# Mutating a minibinder against a Marivirga DUF4377 protein

The target is a DUF4377 domain-containing protein from Marivirga. Its site consists of several beta strands and an adjoining loop. All structures and binding changes here are computational predictions, unchecked by experiment.

Target sequence: MKNKFFLFIAFALLLSCTEDEVYTDSELVAQKIQSVIDQENVTHVLIARLNSNNSWFTVDSSTDFEIDGIFIRINDNVPSSYNLDKLFEYEIRRNFDDTLIELVLYFSI

Starting minibinder, 94 residues: SMSLEEARRELRDIVPRAKDYLIDALEKQNSPEARELIEKVRNAGIDEFLDVISEIIDFYVDLVENLGKSHLAFVVIALRNLYGIVAKAIEAAQ

Predicted complex (target, then binder):
């Protein structure tokens, strides 16, 4: 039993599990959205809300955005922050060669 | 650095993939006009393909600008990018 690579992998897995227990639900959602942004190479964010007719409408959109704590900040002409603990659903849209990638964030009323 | 034969091979690869992308996008719209555009995509030869892409762009611009479907603005951006990619591939293959 001299496979030190296997022992290293097992130790790394244990450390990963321990770290997850110290975060709130809202922080876990924010971490997930940050991970999606990084893994999908998101270039565009769109914020949508449900109106009283059960139709989605655009609240905000930008190519300049960042996760800040449990908020996503949209840096348009008038910067706005949206509380990710209100997130209902998200969707990824792509262009033909995956160079433009939109993350749509659907917020409940 | 790219030979004419390489450029023609890339065009032959790009066009079917671009058609699939356009059809996939249009299938999300539930309208007779979108279904007509799908058939135009299926039947388009290389000489008319950019014109068909332009018609599809105009269709989405109308949805965004005149029907208030602002959540589709990214689709317009993505389709203009596709037009440029296809136009560049056609030019390189001539």
């Amino acid at each position: 039993m001299k496979n030190k690579f296997f022992l290293f992998i097992a130790f790394a897995l244990l450390l990963s599990c321990t770290e997850d227990e110290v975060y709130t639900d809202s922080e876990l959602v924010a971490q997930k959205i940050q991970s999606v942004i990084d893994q999908e190479n998101v270039t565009h964010v769109l914020i949508a809300r449900l109106n009283s007719n059960n139709s989605w409408f655009t609240v905000d959109s930008s190519t300049d955005f960042e996760i800040d704590g449990i908020f996503i900040r949209i840096n348009d002409n008038v910067p706005s922050s949206y509380n990710l603990d209100k997130l209902f659903e998200y969707e990824i849209r792509r262009n033909f060669d995956d160079t433009l990638i939109e993350l749509v964030l659907y917020f409940s009323i | 650095s790219m030979s004419l034969e390489e450029a023609r091979r890339e065009l032959r690869d790009i066009v079917p993939r671009a058609k699939d992308y356009l059809i996939d996008a249009l299938e999300k719209q539930n309208s007779p006009e979108a279904r007509e555009l799908i058939e135009k995509v299926r039947n388009a030869g290389i000489d008319e393909f950019l014109d068909v892409i332009s018609e599809i762009i105009d269709f989405y611009v109308d949805l965004v600008e005149n029907l208030g479907k602002s959540h589709l603005a990214f689709v317009v951006i993505a389709l203009r990018n596709l037009y440029g990619i296809v136009a560049k591939a056609i030019e390189a293959a001539q």

Initially, binder helices 1 and 4 gather around Asn95 and Phe96 of the target loop, and helix 4 also crosses the strands. Each mutant is made from, and compared with, the template: the best design so far.

## Tyr21Glu/Ser70Thr

What happens with glutamate in helix 1 and threonine in helix 4?

Prediction: Tyr21Glu/Ser70Thr is a far poorer predicted binder, with no reliable placement. Binder Tyr21 originally lies against target Arg94, Asn95 and Phe96, while Ser70 hydrogen-bonds to target Thr58. Replacing the ring with a charge may spoil that packing, though either mutation could be responsible.

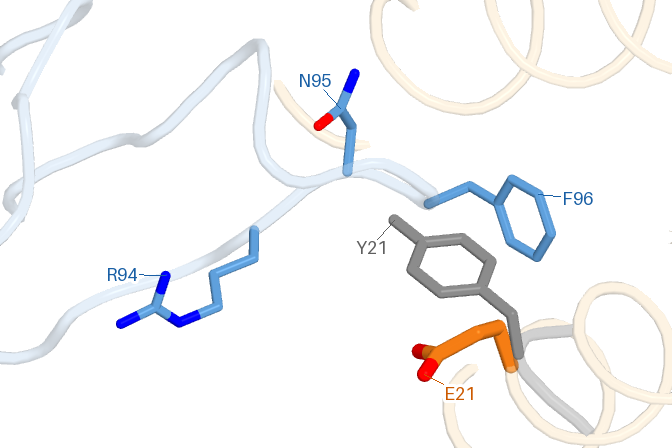
Tyr21Glu overlaid on the earlier pose, with the old side chain gray, the new one orange, and target Arg94, Asn95 and Phe96 blue. Each close-up shows one of several predicted models, with close polar atoms joined by dashes; a bond that most other predictions lack is treated as absent in the text.

## Tyr21Trp/Lys69Glu

How do a larger ring and a reversed loop charge fare?

Prediction: Tyr21Trp/Lys69Glu is a better predicted binder and becomes the template. Trp21 covers target Asn95 and Phe96, although tyrosine's hydrogen bond to the Arg94 backbone disappears. Neither residue at binder position 69 makes steady contact. The broader ring may help, but its effect is not isolated.

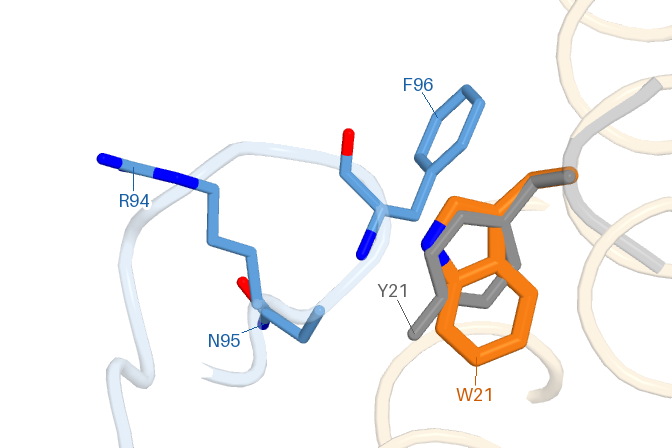
Tyr21Trp beside target Arg94, Asn95 and Phe96.

## Phe74Asp/Leu82Val

What if two helix 4 side chains shrink?

Prediction: By the model, Phe74Asp/Leu82Val is much less likely to bind, and its position is uncertain. Template Phe74 rests on target His44, Arg93, Arg94 and Leu100 through Glu102, while Leu82 meets target Phe96. Aspartate probably suits this pocket poorly because burying a charge is costly.

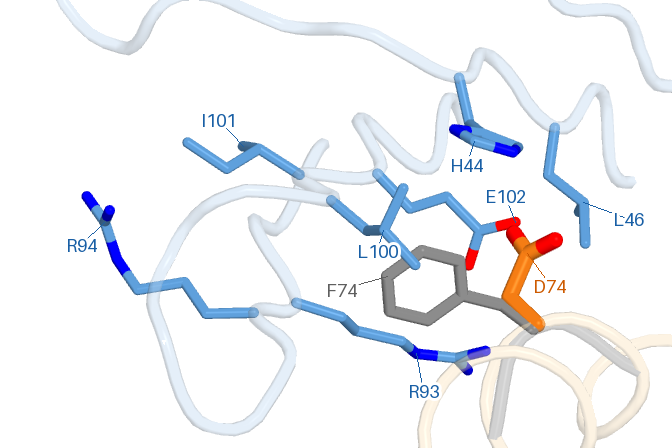
Phe74Asp overlaid on the earlier pose, among target residues including Arg93, Leu100 and Glu102.

## Ala18Pro/Asn81Leu

What do proline in helix 1 and leucine in helix 4 do?

Prediction: Ala18Pro/Asn81Leu gives a much poorer predicted binder, without a dependable pose. In the template, Ala18 touches target Phe96 and Asn81 hydrogen-bonds to target Asn95. Proline may distort the helix, and leucine's side chain cannot supply that bond.

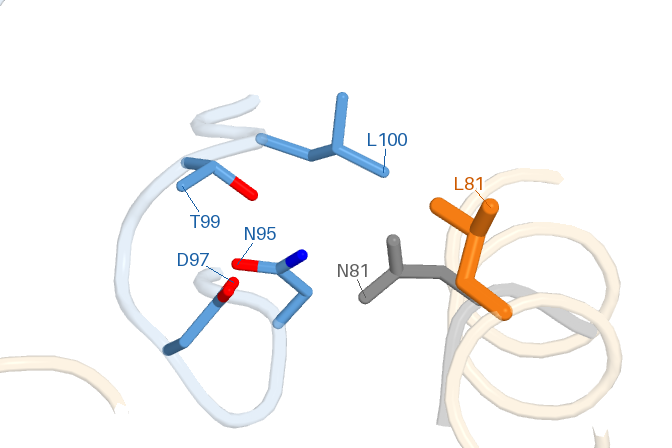
Asn81Leu overlaid on the earlier pose, near target Asn95 and Leu100.

## Trp21Tyr/His71Glu

How does tyrosine at 21 combine with an acid in helix 4?

Prediction: Trp21Tyr/His71Glu is about as likely to bind, by the model, so the template stays. Tyr21 keeps the loop packing and regains its bond to the target Arg94 backbone. Glu71's backbone still bonds to target Arg93 but releases Thr58. Gain and loss may cancel.

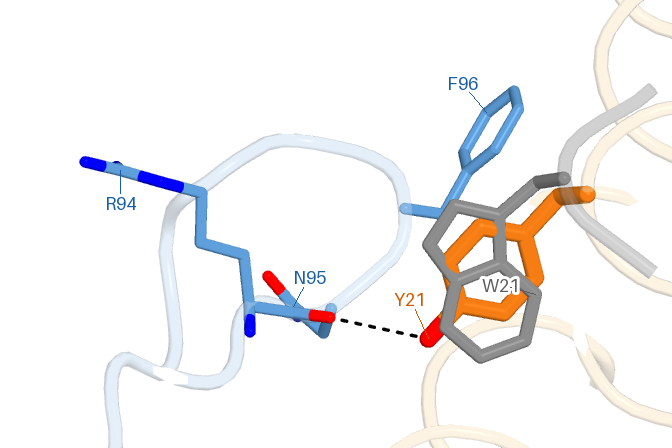
Trp21Tyr beside target Arg94, Asn95 and Phe96.

## Ser70Gln/Asn81Leu

What follows from replacing two polar residues in helix 4?

Prediction: Ser70Gln/Asn81Leu is a poorer predicted binder. Gln70 touches target Thr58 without serine's hydrogen bond, and Leu81 keeps target Leu100 but loses the bond to Asn95. Binder Ile85 also leaves target Asp97. Packing alone apparently cannot replace these polar links.

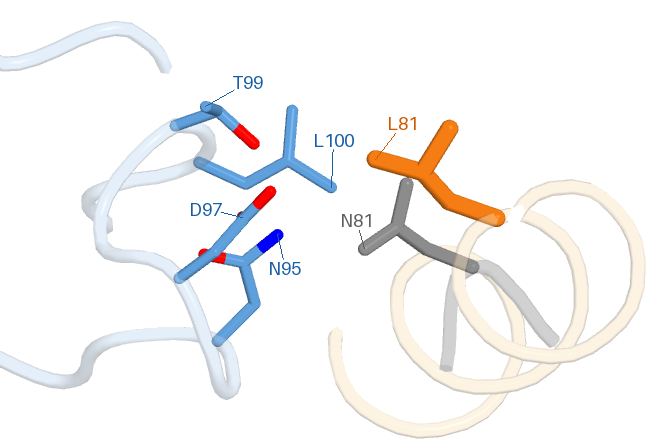
Asn81Leu near target Asn95, Asp97, Thr99 and Leu100.

## Phe74Asp/Leu82Ile

How does aspartate at 74 fare alongside isoleucine at 82?

Prediction: Phe74Asp/Leu82Ile is far less likely to bind, by the model, and yields no convincing complex. Isoleucine preserves leucine's size and hydrophobicity, so suspicion falls on removing the Phe74 ring from the target strands, although that mutation is not tested alone.

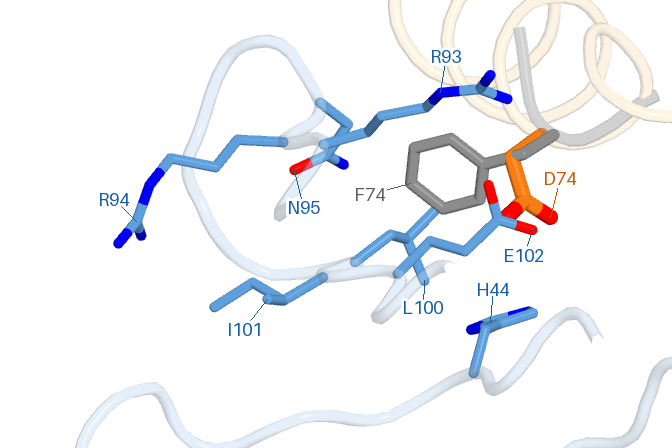
Phe74Asp overlaid on the earlier pose, near target Arg93, Arg94, Leu100 and Glu102.

## His71Tyr/Asn81Gln

What comes of enlarging two helix 4 residues?

Prediction: His71Tyr/Asn81Gln is a comparable predicted binder and is not kept. Tyr71 gains packing against target Trp56, Arg93 and Tyr106 but loses the backbone bond to Thr58. Gln81 maintains the bond to target Asn95. Nearby contacts rearrange without evident net benefit.

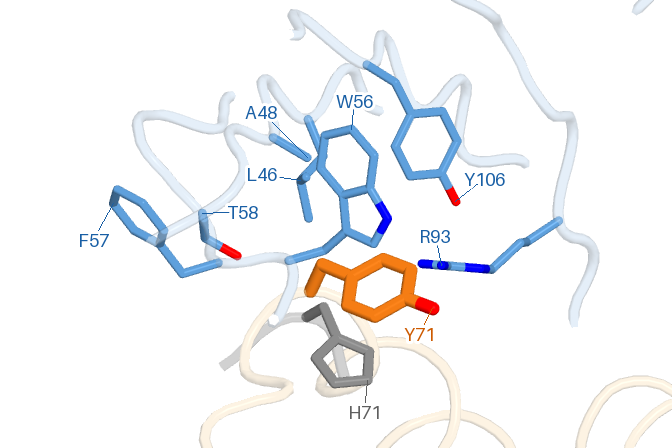
His71Tyr among target residues including Trp56, Thr58, Arg93 and Tyr106.

## Asn81Gln

What does the longer amide do alone?

Prediction: Asn81Gln is more likely to bind, by the model, and is carried forward. Gln81 keeps the hydrogen bond to target Asn95 while leaving Leu100. Binder Lys28 gains a salt bridge to target Glu91, and binder Leu67 and Glu69 bond to target Ser55, though Ser70 and Phe74 shed some contacts. The extra reach may let the binder settle differently. This also suggests that His71Tyr offsets the benefit in the previous mutant.

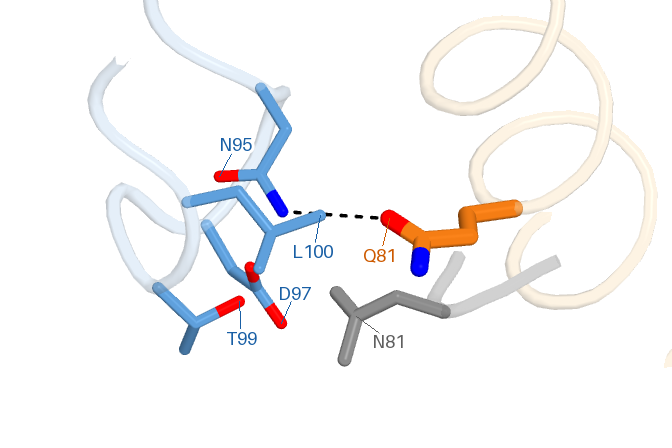
Asn81Gln near target Asn95, Asp97, Thr99 and Leu100.

## Trp21Tyr/Leu82Met

What if two neighbors of target Phe96 change together?

Prediction: Trp21Tyr/Leu82Met makes a far poorer predicted binder. Both positions keep their contacts, including the bond to the target Arg94 backbone that Trp21 now also makes, so local contacts explain little. Elsewhere some contacts form, but binder Arg17, Lys28 and Leu67 lose target Phe96, Glu91 and Ser55, respectively, suggesting a shifted fit.

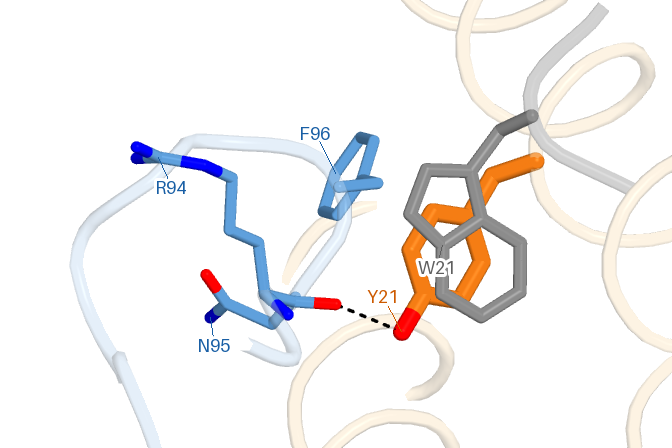
Trp21Tyr with target Arg94, Asn95 and Phe96.

## Ala25Tyr/Lys28Arg

How do larger side chains farther along helix 1 fare?

Prediction: Ala25Tyr/Lys28Arg is a better predicted binder and the new template. Where alanine has no steady contact, Tyr25 lies against target Arg93 and hydrogen-bonds to the Arg94 backbone. Arg28 retains the salt bridge to target Glu91 and adds a bond to the Ile92 backbone. Both plausibly help by reaching available backbone groups along the strand.

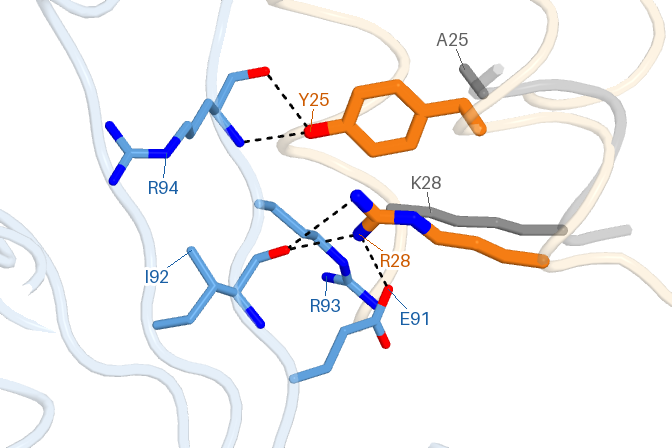
Lys28Arg and Ala25Tyr beside target Glu91, Ile92, Arg93 and Arg94.

## Glu69Phe/Gln81Asn

What about an aromatic loop residue with the shorter amide?

Prediction: By the model, Glu69Phe/Gln81Asn is much less likely to bind. Glu69 hydrogen-bonds to target Ser55 and the Trp56 backbone, whereas Phe69 finds no lasting partner, and neighboring backbone bonds disappear. Asn81 still reaches target Asn95 but reverses an earlier gain, so both mutations may contribute.

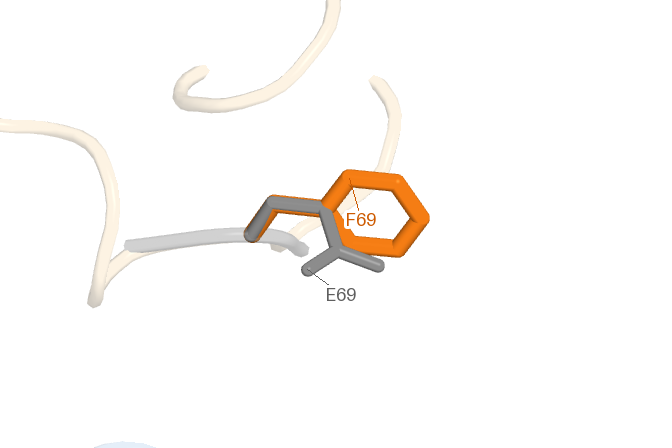
Glu69Phe with the old binder overlaid on the new pose and no target residue near enough to draw.

## Trp21His/Leu82Phe

What happens with a smaller ring at 21 and a new ring at 82?

Prediction: Trp21His/Leu82Phe is a much poorer predicted binder that cannot be placed reliably. Both original residues touch target Phe96. Histidine offers less nonpolar surface, and phenylalanine may crowd the loop.

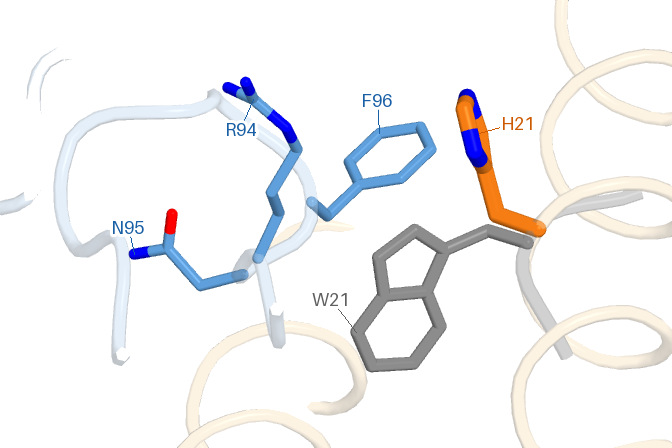
Trp21His overlaid on the earlier pose, beside target Arg94, Asn95 and Phe96.

## Arg17Glu/Leu67Ser

What do a helix 1 charge reversal and a smaller loop residue do?

Prediction: Arg17Glu/Leu67Ser is a similar predicted binder, leaving the template unchanged. Glu17 still touches target Phe96, and Ser67 keeps the backbone bond to target Ser55. Neither contact seems to require the original side chain.

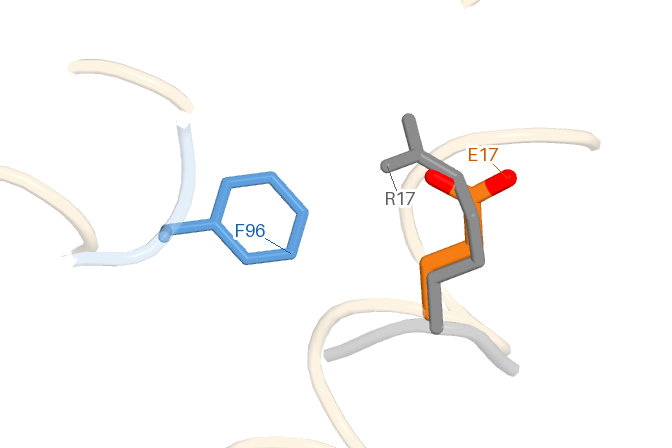
Arg17Glu beside target Phe96.

## Trp21Phe/Gln81Leu

How do purely nonpolar side chains fare at the target loop?

Prediction: Trp21Phe/Gln81Leu is far less likely to bind, by the model. Phe21 still covers target Asn95 and Phe96 but cannot bond to the Arg94 backbone. Leu81 loses the bond to target Asn95 and only grazes it. The loop appears to reward polar groups alongside packing.

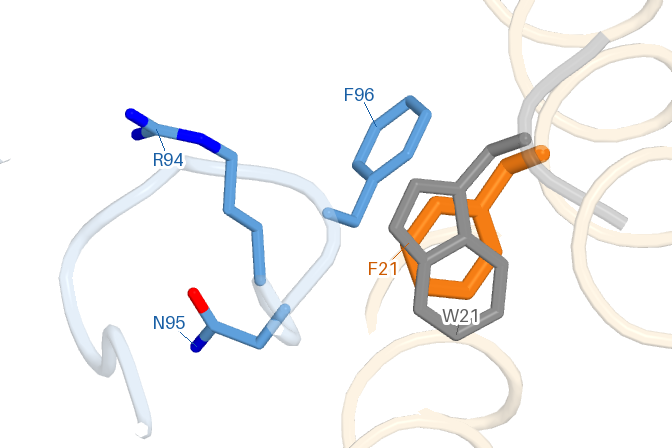
Trp21Phe beside target Arg94, Asn95 and Phe96.

## Ser70Tyr

What does a ring at the start of helix 4 do?

Prediction: Ser70Tyr alone produces a far poorer predicted binder. In this template, Ser70 pairs backbone to backbone with target Trp56 and hydrogen-bonds to Thr58. Tyr70 merely brushes Thr58, and binder Leu67 and Glu69 lose target Ser55. The bulk probably prevents close approach to the strand.

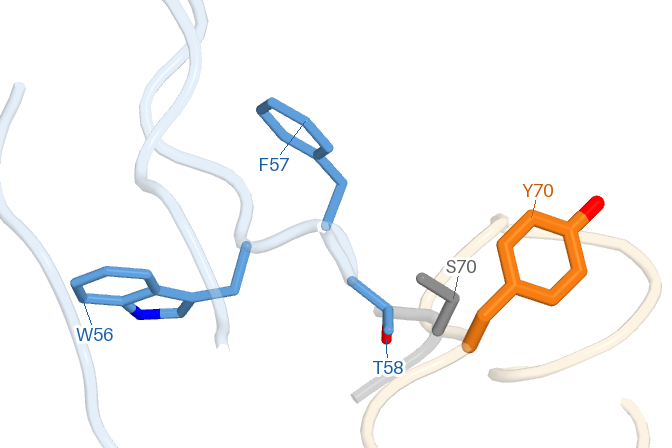
Ser70Tyr near target Trp56, Phe57 and Thr58.

## Ser70Lys/Leu72Tyr

What about lysine there, with tyrosine two residues along?

Prediction: The model rates Ser70Lys/Leu72Tyr much less likely to bind. Tyr72 meets target Arg93 more fully than leucine does, but Lys70 loses serine's hydrogen bonds, and the binder loop's bonds to target Ser55 vanish. Size at position 70 is again a likely cause.

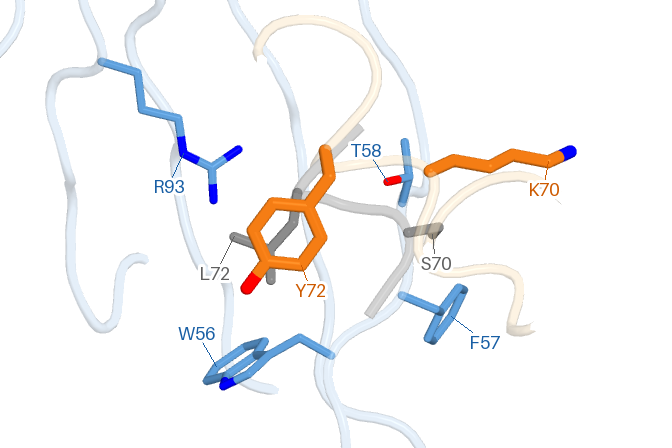
Ser70Lys and Leu72Tyr near target Trp56, Phe57, Thr58 and Arg93.

## Tyr21Trp/Ala25Tyr/Lys28Arg/Lys69Glu/Asn81Gln

The best design carries these five mutations. It is a far better predicted binder than the start, with a confidently modelled interface.

Final sequence: SMSLEEARRELRDIVPRAKDWLIDYLERQNSPEARELIEKVRNAGIDEFLDVISEIIDFYVDLVENLGESHLAFVVIALRQLYGIVAKAIEAAQ

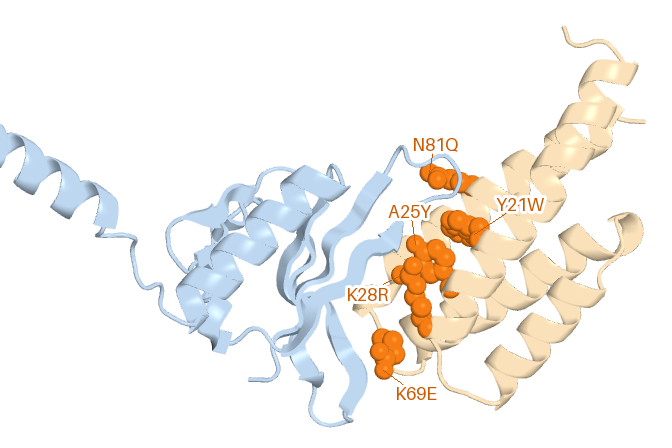
The final complex, with the target pale blue, the binder pale orange and side chains that differ from the start as orange spheres.

## What this target wants from a binder

The predictions favor a largely nonpolar cradle for target Phe96, built from binder Ile14, Arg17, Ala18, Trp21, Leu82 and Ile85, plus the Phe74 ring against the strands. Around this core, they favor side chains long enough to make polar links: binder Trp21 and Tyr25 to the target Arg94 backbone, Arg28 to target Glu91 and Ile92, and Gln81 to target Asn95. Along target Ser55 to Thr58, they favor polar Glu69 and small Ser70 on the binder, with His71 nestled against target Trp56 and Tyr106.

The predictions argue against bulk at binder position 70. On the weaker evidence of paired mutations, they also disfavor acids at 21 or 74, histidine or phenylalanine at 21, proline at 18, phenylalanine at 69, leucine at 81 and replacement of Leu82. Positions 17 and 67 appear more tolerant.